How does a binder grip a surface that is charged in one place and greasy right beside it? Our target, a cupin 2 conserved barrel domain-containing protein from Nocardiaceae, poses that problem. Its site mixes acidic and basic side chains with histidines, exposed backbone and aliphatic patches, and polar groups that give up water on binding need new partners.

Here is the target: MTAIARHRLAHARSAPSGRSAETVYGGHEHRLRQTLIALTPGRRLADVPIHGEATVYIMCGRVRLTCRDSHDDAVAGDLVTIPAAHPPRVEALVESVLVLTVAKPS

And here is the starting nanobody: EVQLVESGGGLVQTGDSLRLSCAASGSTGEFLSMAWFRQAPGKQRELVARVYQYGRIEYADFAKVRFTISRDTAKQTVYLQMSSLRPEDTAVYYCAVSDIFDDYWGQGTQVTVSS

Co-folded model of the target and the binder:
Amino acid sequence: MTAIARHRLAHARSAPSGRSAETVYGGHEHRLRQTLIALTPGRRLADVPIHGEATVYIMCGRVRLTCRDSHDDAVAGDLVTIPAAHPPRVEALVESVLVLTVAKPS
Amino acid sequence: EVQLVESGGGLVQTGDSLRLSCAASGSTGEFLSMAWFRQAPGKQRELVARVYQYGRIEYADFAKVRFTISRDTAKQTVYLQMSSLRPEDTAVYYCAVSDIFDDYWGQGTQVTVSS
């Protein structure tokens, strides 16, 4: 686990929300955004839709992706696409660190 | 609903200083970055400076020496201290903030630097 991922987890453990995030790359002038997100067990990536095309890379841990009728799990090393129309809920089953990549609409 | 309110713009002379401020309201979440952009007449909007939530700062080349960005996290406010202003700094200055999922723009504040 990289030093930045360990740092994010330490912040997430002490945060009331159980979440901590940091911009790796991005800005208003860029189409690409990459955010490192640490979650303690039971916490969710987000409660709102993602504006743009997105992927989630699991750096460490295990997350559950839930749609209305089903769920699937992703573990360290998995890269998951996030459909804009019906994005799944992403919940950490254990301490997890994710990289959310968003390609913003023009 | 996130709202950004810029202030501190105006008409000044070459060599003067100005401090811009931008207060963010209407969000219960944490902003990951706050920034200033500017747009001169007939030009594209360009980054001036950005500060990240843990203190990392980026400056455009033209701003590195003369401008300083800072942030008051408790007030959700970002500042731009501009020194040694020149006529080419004349532009509308926009506040810009990002959370995990969205980018937000202010309506802009005019800065005019006369000769």

Both chains are numbered sequentially, with no antibody numbering scheme. Every structure and outcome is a prediction, with no measured affinity behind it. A script picks the mutations, and each candidate is built on and compared with the baseline, the best design so far.

We begin with Y54→N/S98→E/D103→N. In CDR2, Y54 hydrogen-bonds to target R8 and S20. In CDR3, S98 hydrogen-bonds to target H28, while D103 rests on that histidine and forms salt bridges with target R33 and K104. Predicted affinity falls sharply. E98 takes over the salt bridges, but N54 only grazes target E22, and binder F101 loses its backbone bond to R33. Relocating the charge apparently cannot cover the combined losses.

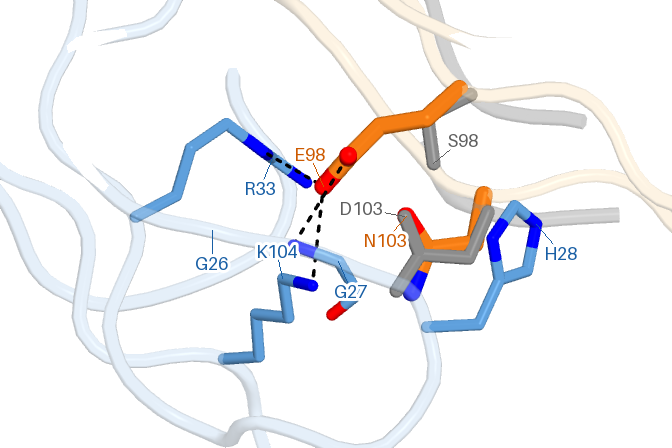
D103→N and S98→E near target H28, R33 and K104, with old side chains gray, new ones orange and target residues blue. Only one of the repeated predictions is pictured each time, with dashes for its possible hydrogen bonds; only those that persist from model to model count as bonds in the text.

Next comes R50→K/S98→G. CDR2's R50 pairs with target E29, and S98 has its bond to target H28. The modelled interface deteriorates. Lysine keeps the charge but loses the salt bridge, perhaps for want of arginine's reach. Around the glycine, binder V97 and Y104 lose their backbone bonds to H28, although binder S33 and D103 pick up bonds to it.

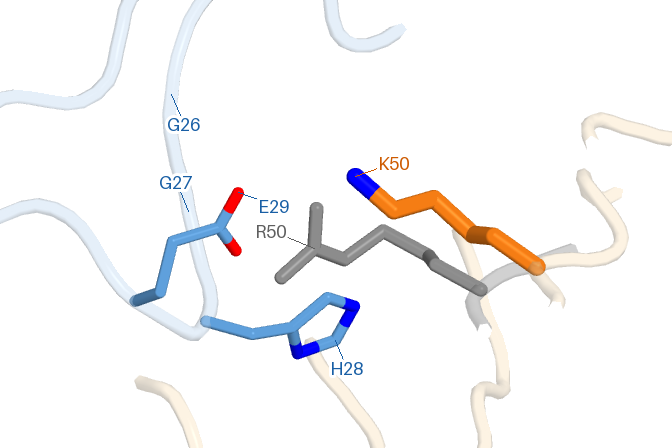
R50→K beside target G26, H28 and E29.

Now consider Q53→L/I100→M. Q53 hydrogen-bonds to the backbone of target A21; I100 lies against A21 and bonds through its backbone to target R33. This pair is expected to help, and it becomes the baseline. L53 hardly meets the target and S98's bond to H28 disappears, but M100 settles against target T35 and I37. That nonpolar contact may outweigh the lost hydrogen bonds, though neither mutation is tested alone.

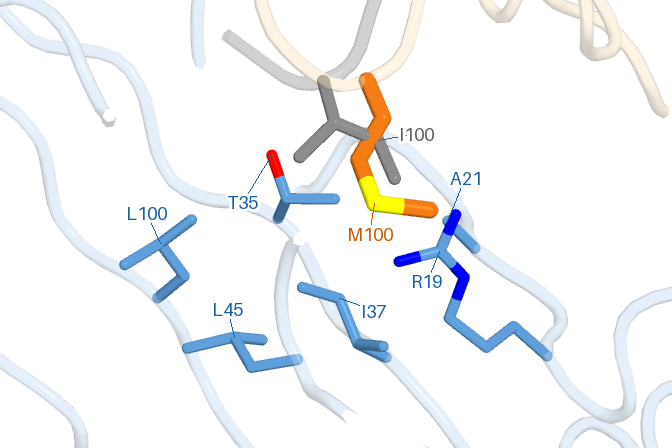
I100→M among target A21, T35 and I37.

R50→K/D103→H alters the partner of target E29 together with the partner of target R33 and K104. Predicted affinity is much lower, and no reliable binding arrangement emerges. Histidine cannot supply aspartate's negative charge, so disruption on both sides of the charge network is a reasonable guess.

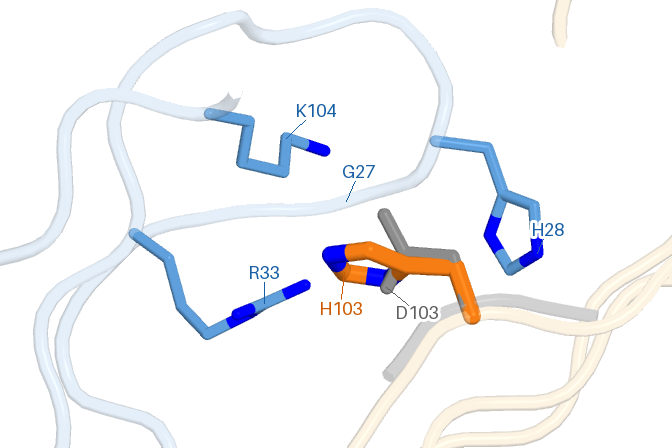
D103→H, laid onto the baseline's pose, near target H28, R33 and K104.

Y54→N/F101→Q/Y104→A replaces aromatic rings. Y54 engages target R8 and E22, F101 touches target A46 and V48 with its backbone bonded to R33, and binder Y104 has a backbone bond to target H28. The combination is expected to hurt. Q101 finds hydrogen bonds to target P49 and H51, but N54 makes scant contact and A104 none that lasts. The new polar bonds probably do not repay what the rings provided.

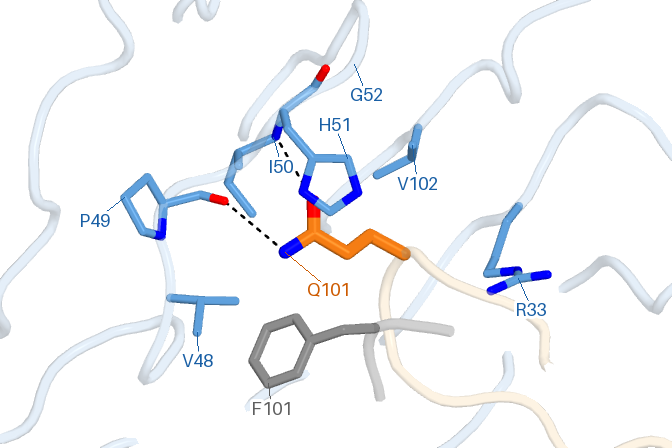
F101→Q near target P49, I50 and H51.

In L32→M/D102→Q, the CDR1 leucine sits against target A21, and the CDR3 aspartate hydrogen-bonds to target H51 in this baseline. Predicted affinity falls. Methionine keeps the A21 contact, whereas glutamine loses H51 and merely brushes target R33 and V48. Position 102 is the likelier culprit, its longer side chain perhaps overshooting the histidine.

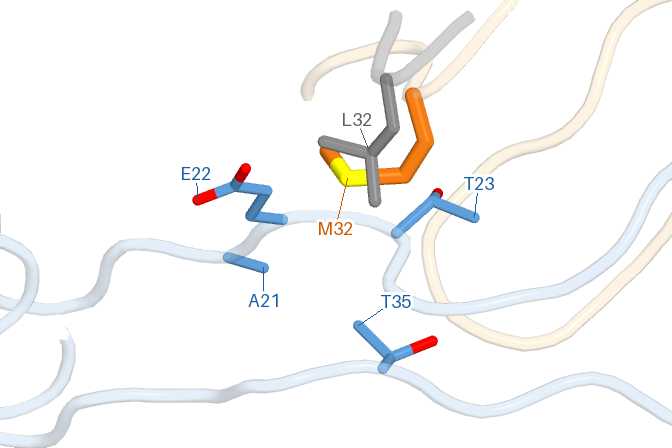
L32→M beside target A21, E22 and T23.

What about L53→F/D103→R? L53 only skims target A21, while D103 holds the salt bridges to target R33 and K104. The modelled interface deteriorates badly, leaving no trustworthy placement for the nanobody. An arginine facing those positive charges should be repelled, although the bulkier phenylalanine could also contribute.

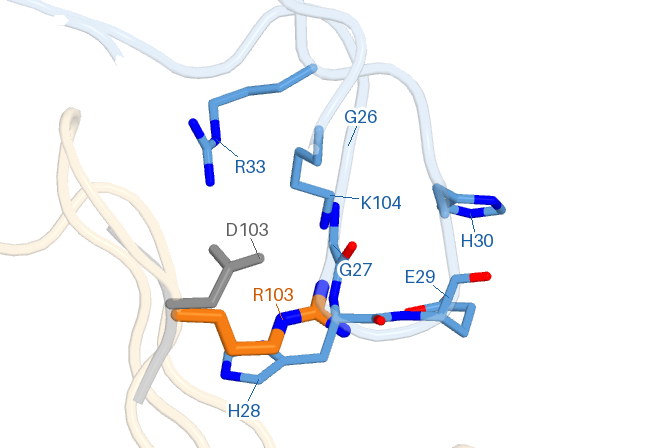
D103→R, laid onto the baseline's pose, near target H28, R33 and K104.

S98→D/M100→P/D102→N stays within CDR3. Here S98 scarcely reaches target H28, M100 lies on target T35 and I37, and D102 bonds to target H51. Predicted affinity rises, and we carry these mutations forward. D98 now rests on H28, proline retains methionine's contacts, and N102 bonds to H51 and to the backbone of P49 and H51. Binder L32 also gains target E22 and T35, and F101 gains target L45. Proline may stiffen the loop in a useful shape, but the credit belongs to the set.

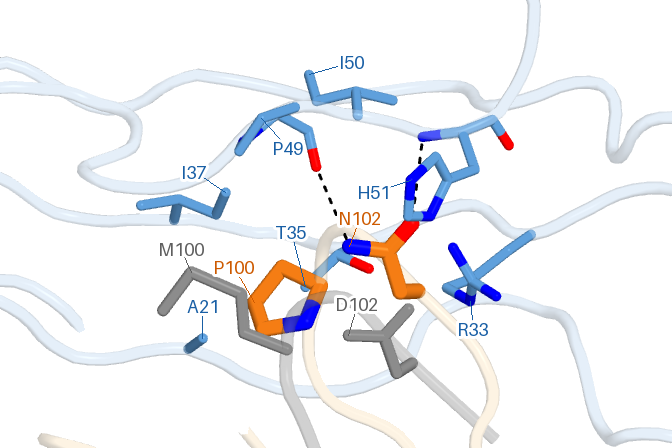
M100→P and D102→N with target T35, I37, P49 and H51.

Y52→R/N102→D changes a CDR2 tyrosine lying on target T23 and returns the asparagine at target P49 and H51 to aspartate. The modelled interface improves, making this the baseline. R52 hydrogen-bonds to the backbone of target G26, a natural job for a long donor. D102 keeps its bond to H51 while giving up the backbone ones, and binder F101 switches its own backbone bond from target R33 to the backbone of H51. Either rearrangement could account for the gain.

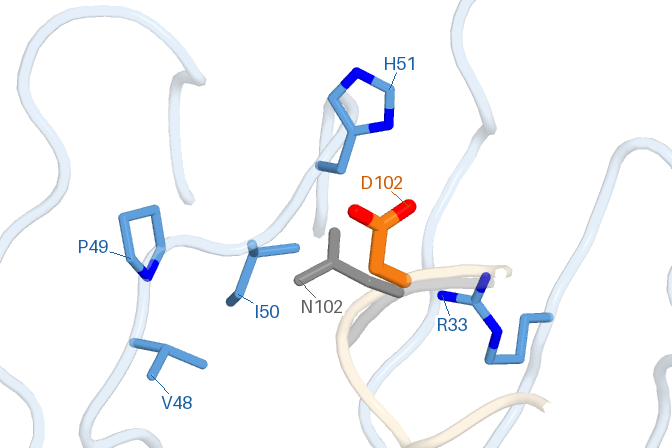
N102→D beside target P49, I50 and H51.

With D99→S/D103→E, we change an aspartate that only grazes target R33 and another that bridges R33 and K104. Predicted affinity drops steeply, and the complex cannot be modelled with confidence. Glutamate preserves the charge, so its extra length may spoil the fit. Alternatively, D99 may matter for loop shape or overall charge more than its contacts suggest.

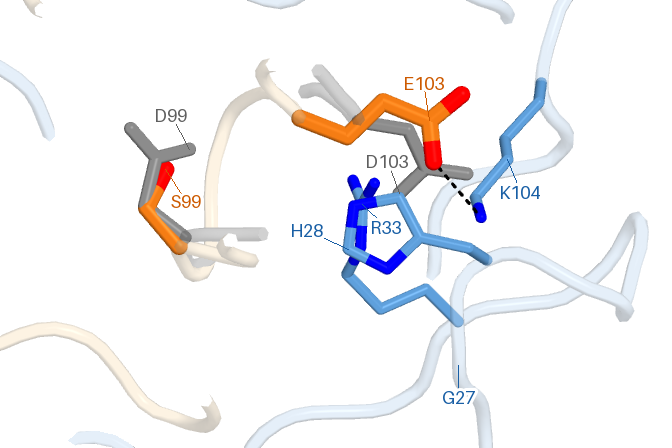
D103→E and D99→S near target H28, R33 and K104.

A96→I/D98→N concerns residues that both rest against target H28. These mutations are expected to hurt considerably, and no dependable pose remains. Isoleucine may crowd the space that alanine leaves for the histidine ring, while asparagine removes a negative charge near target R33.

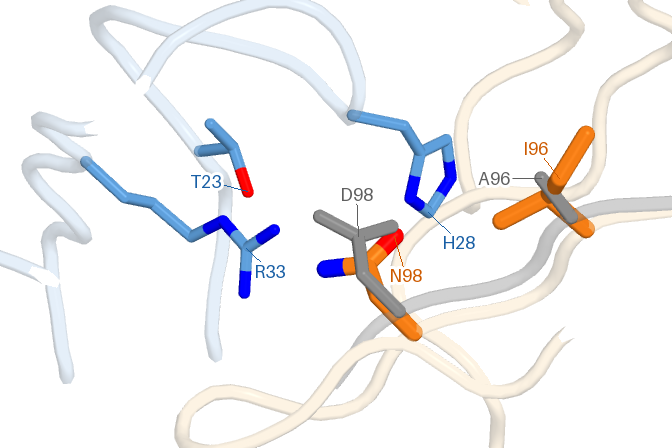
D98→N and A96→I around target T23, H28 and R33.

Then we have V97→N/F101→Y/D102→S. V97 bonds through its backbone to target H28, F101 is now surrounded by target L45, A46, V48, I50 and L100, and D102 bonds to target H51. Predicted affinity is far lower, with the binding geometry unresolved. Burying a tyrosine hydroxyl among aliphatic groups is plausibly costly, but the other mutations cloud the verdict.

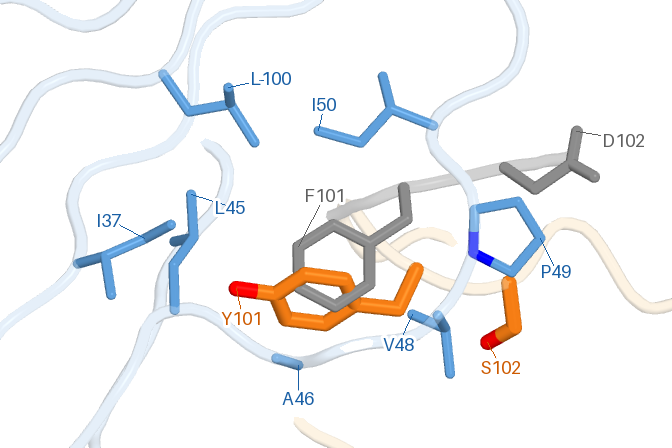
F101→Y and D102→S with target L45, V48, I50 and L100.

R52→Y/P100→I/D102→N revisits earlier side chains. At present R52 bonds to target G26, P100 touches target T35 and has a backbone bond to R33, and D102 engages target H51. The modelled interface deteriorates markedly. Y52 returns to target T23, I100 lies on A21 and I37, and N102 keeps H51, while binder L32 loses E22 and T35, and Y54 loses E22. This sequence differs from the previous baseline only in having isoleucine for proline, which suggests that proline helps seat the surrounding loops.

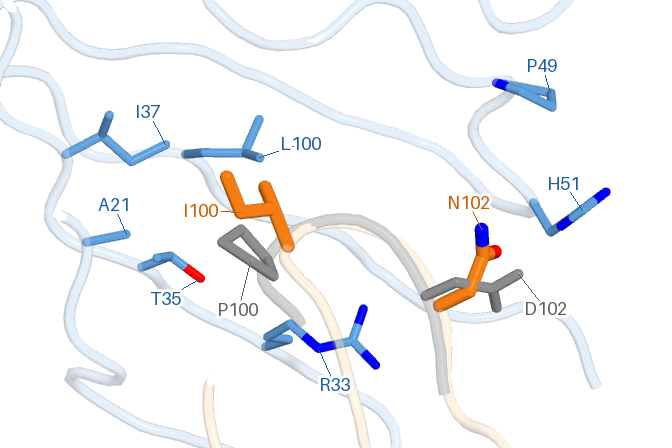
P100→I and D102→N with target A21, I37 and H51.

R52→I/A96→L/D103→G touches the bond to target G26, the close contact with target H28, and the salt bridges to target R33 and K104. Predicted affinity plunges, and the nanobody finds no convincing position. Isoleucine cannot donate a side-chain hydrogen bond, leucine may crowd H28, and glycine has no charge, so any of them could be responsible.

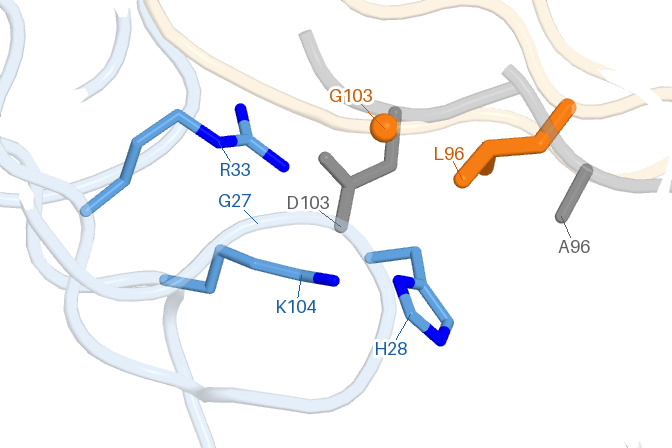
D103→G and A96→L near target H28, R33 and K104.

Take L32→F/Y54→F/F101→M. L32 meets target A21, E22 and T35; Y54 hydrogen-bonds to target R8 and the backbone of A21; F101 occupies the aliphatic patch. The set is expected to hurt a great deal, and it yields no credible complex. Although the replacements are all hydrophobic, they remove a hydroxyl and change shapes, so greasiness alone seems insufficient.

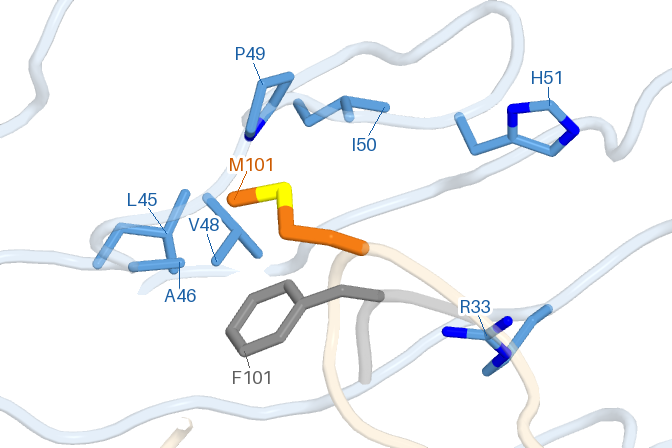
F101→M among target L45, A46, V48 and I50.

R52→T/Y104→L replaces the arginine bonded to target G26 and the tyrosine whose backbone bonds to target H28. Predicted affinity is substantially lower, and the pose becomes uncertain. Threonine is probably too short to reach G26. Leucine could still make the backbone bond, so the contacts do not explain any cost at binder position 104.

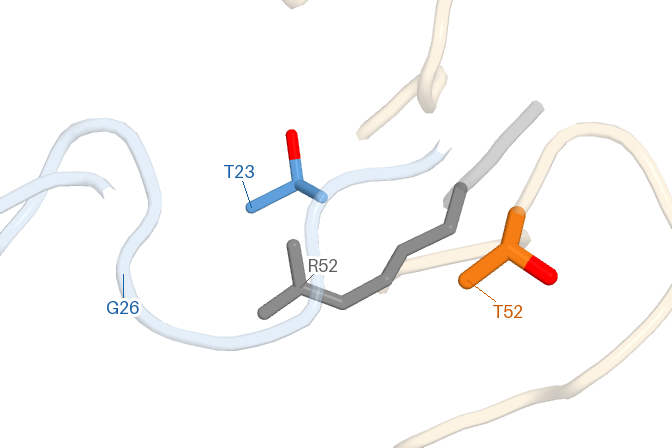
R52→T beside target T23 and G26.

The best design overall is therefore the baseline reached with Y52→R/N102→D. Relative to the start it carries Y52→R/Q53→L/S98→D/I100→P, its predicted affinity is much higher, and its interface is modelled with confidence.

Its sequence is: EVQLVESGGGLVQTGDSLRLSCAASGSTGEFLSMAWFRQAPGKQRELVARVRLYGRIEYADFAKVRFTISRDTAKQTVYLQMSSLRPEDTAVYYCAVDDPFDDYWGQGTQVTVSS

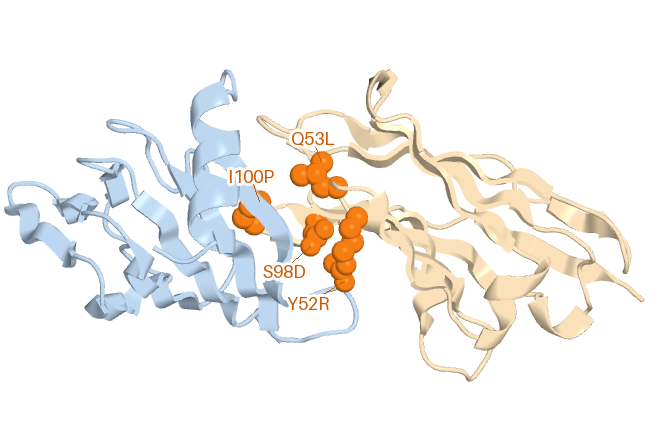
The final complex, with the target pale blue, the binder pale orange and side chains that differ from the start as orange spheres.

So what does this target want? Because mutations always come in groups, we are reading patterns. The predictions favor aspartate at binder position 103, facing target R33 and K104: every candidate that replaces it, even with glutamate, fares much worse. They favor a close fit around target H28, built from a small A96, D98, the backbones of V97 and Y104, and framework residues F37 and W105.

The aliphatic patch around target L45, V48 and I50 appears best served by the binder's F101. On either side of that ring, the models favor proline at 100, against target T35, and a short aspartate or asparagine at 102 for target H51. Outside CDR3, they favor arginine at 50 for target E29, arginine at 52 for the G26 backbone, tyrosine at 54 for R8, and leucine at 32 against A21.

What the predictions disfavor is a neutral or positive residue at binder position 103, added bulk at 96, polar groups at 101, and the loss of the tyrosine at 54. Even a replacement of the same charge or similar greasiness deserves caution, because this site seems to select for length and shape as well.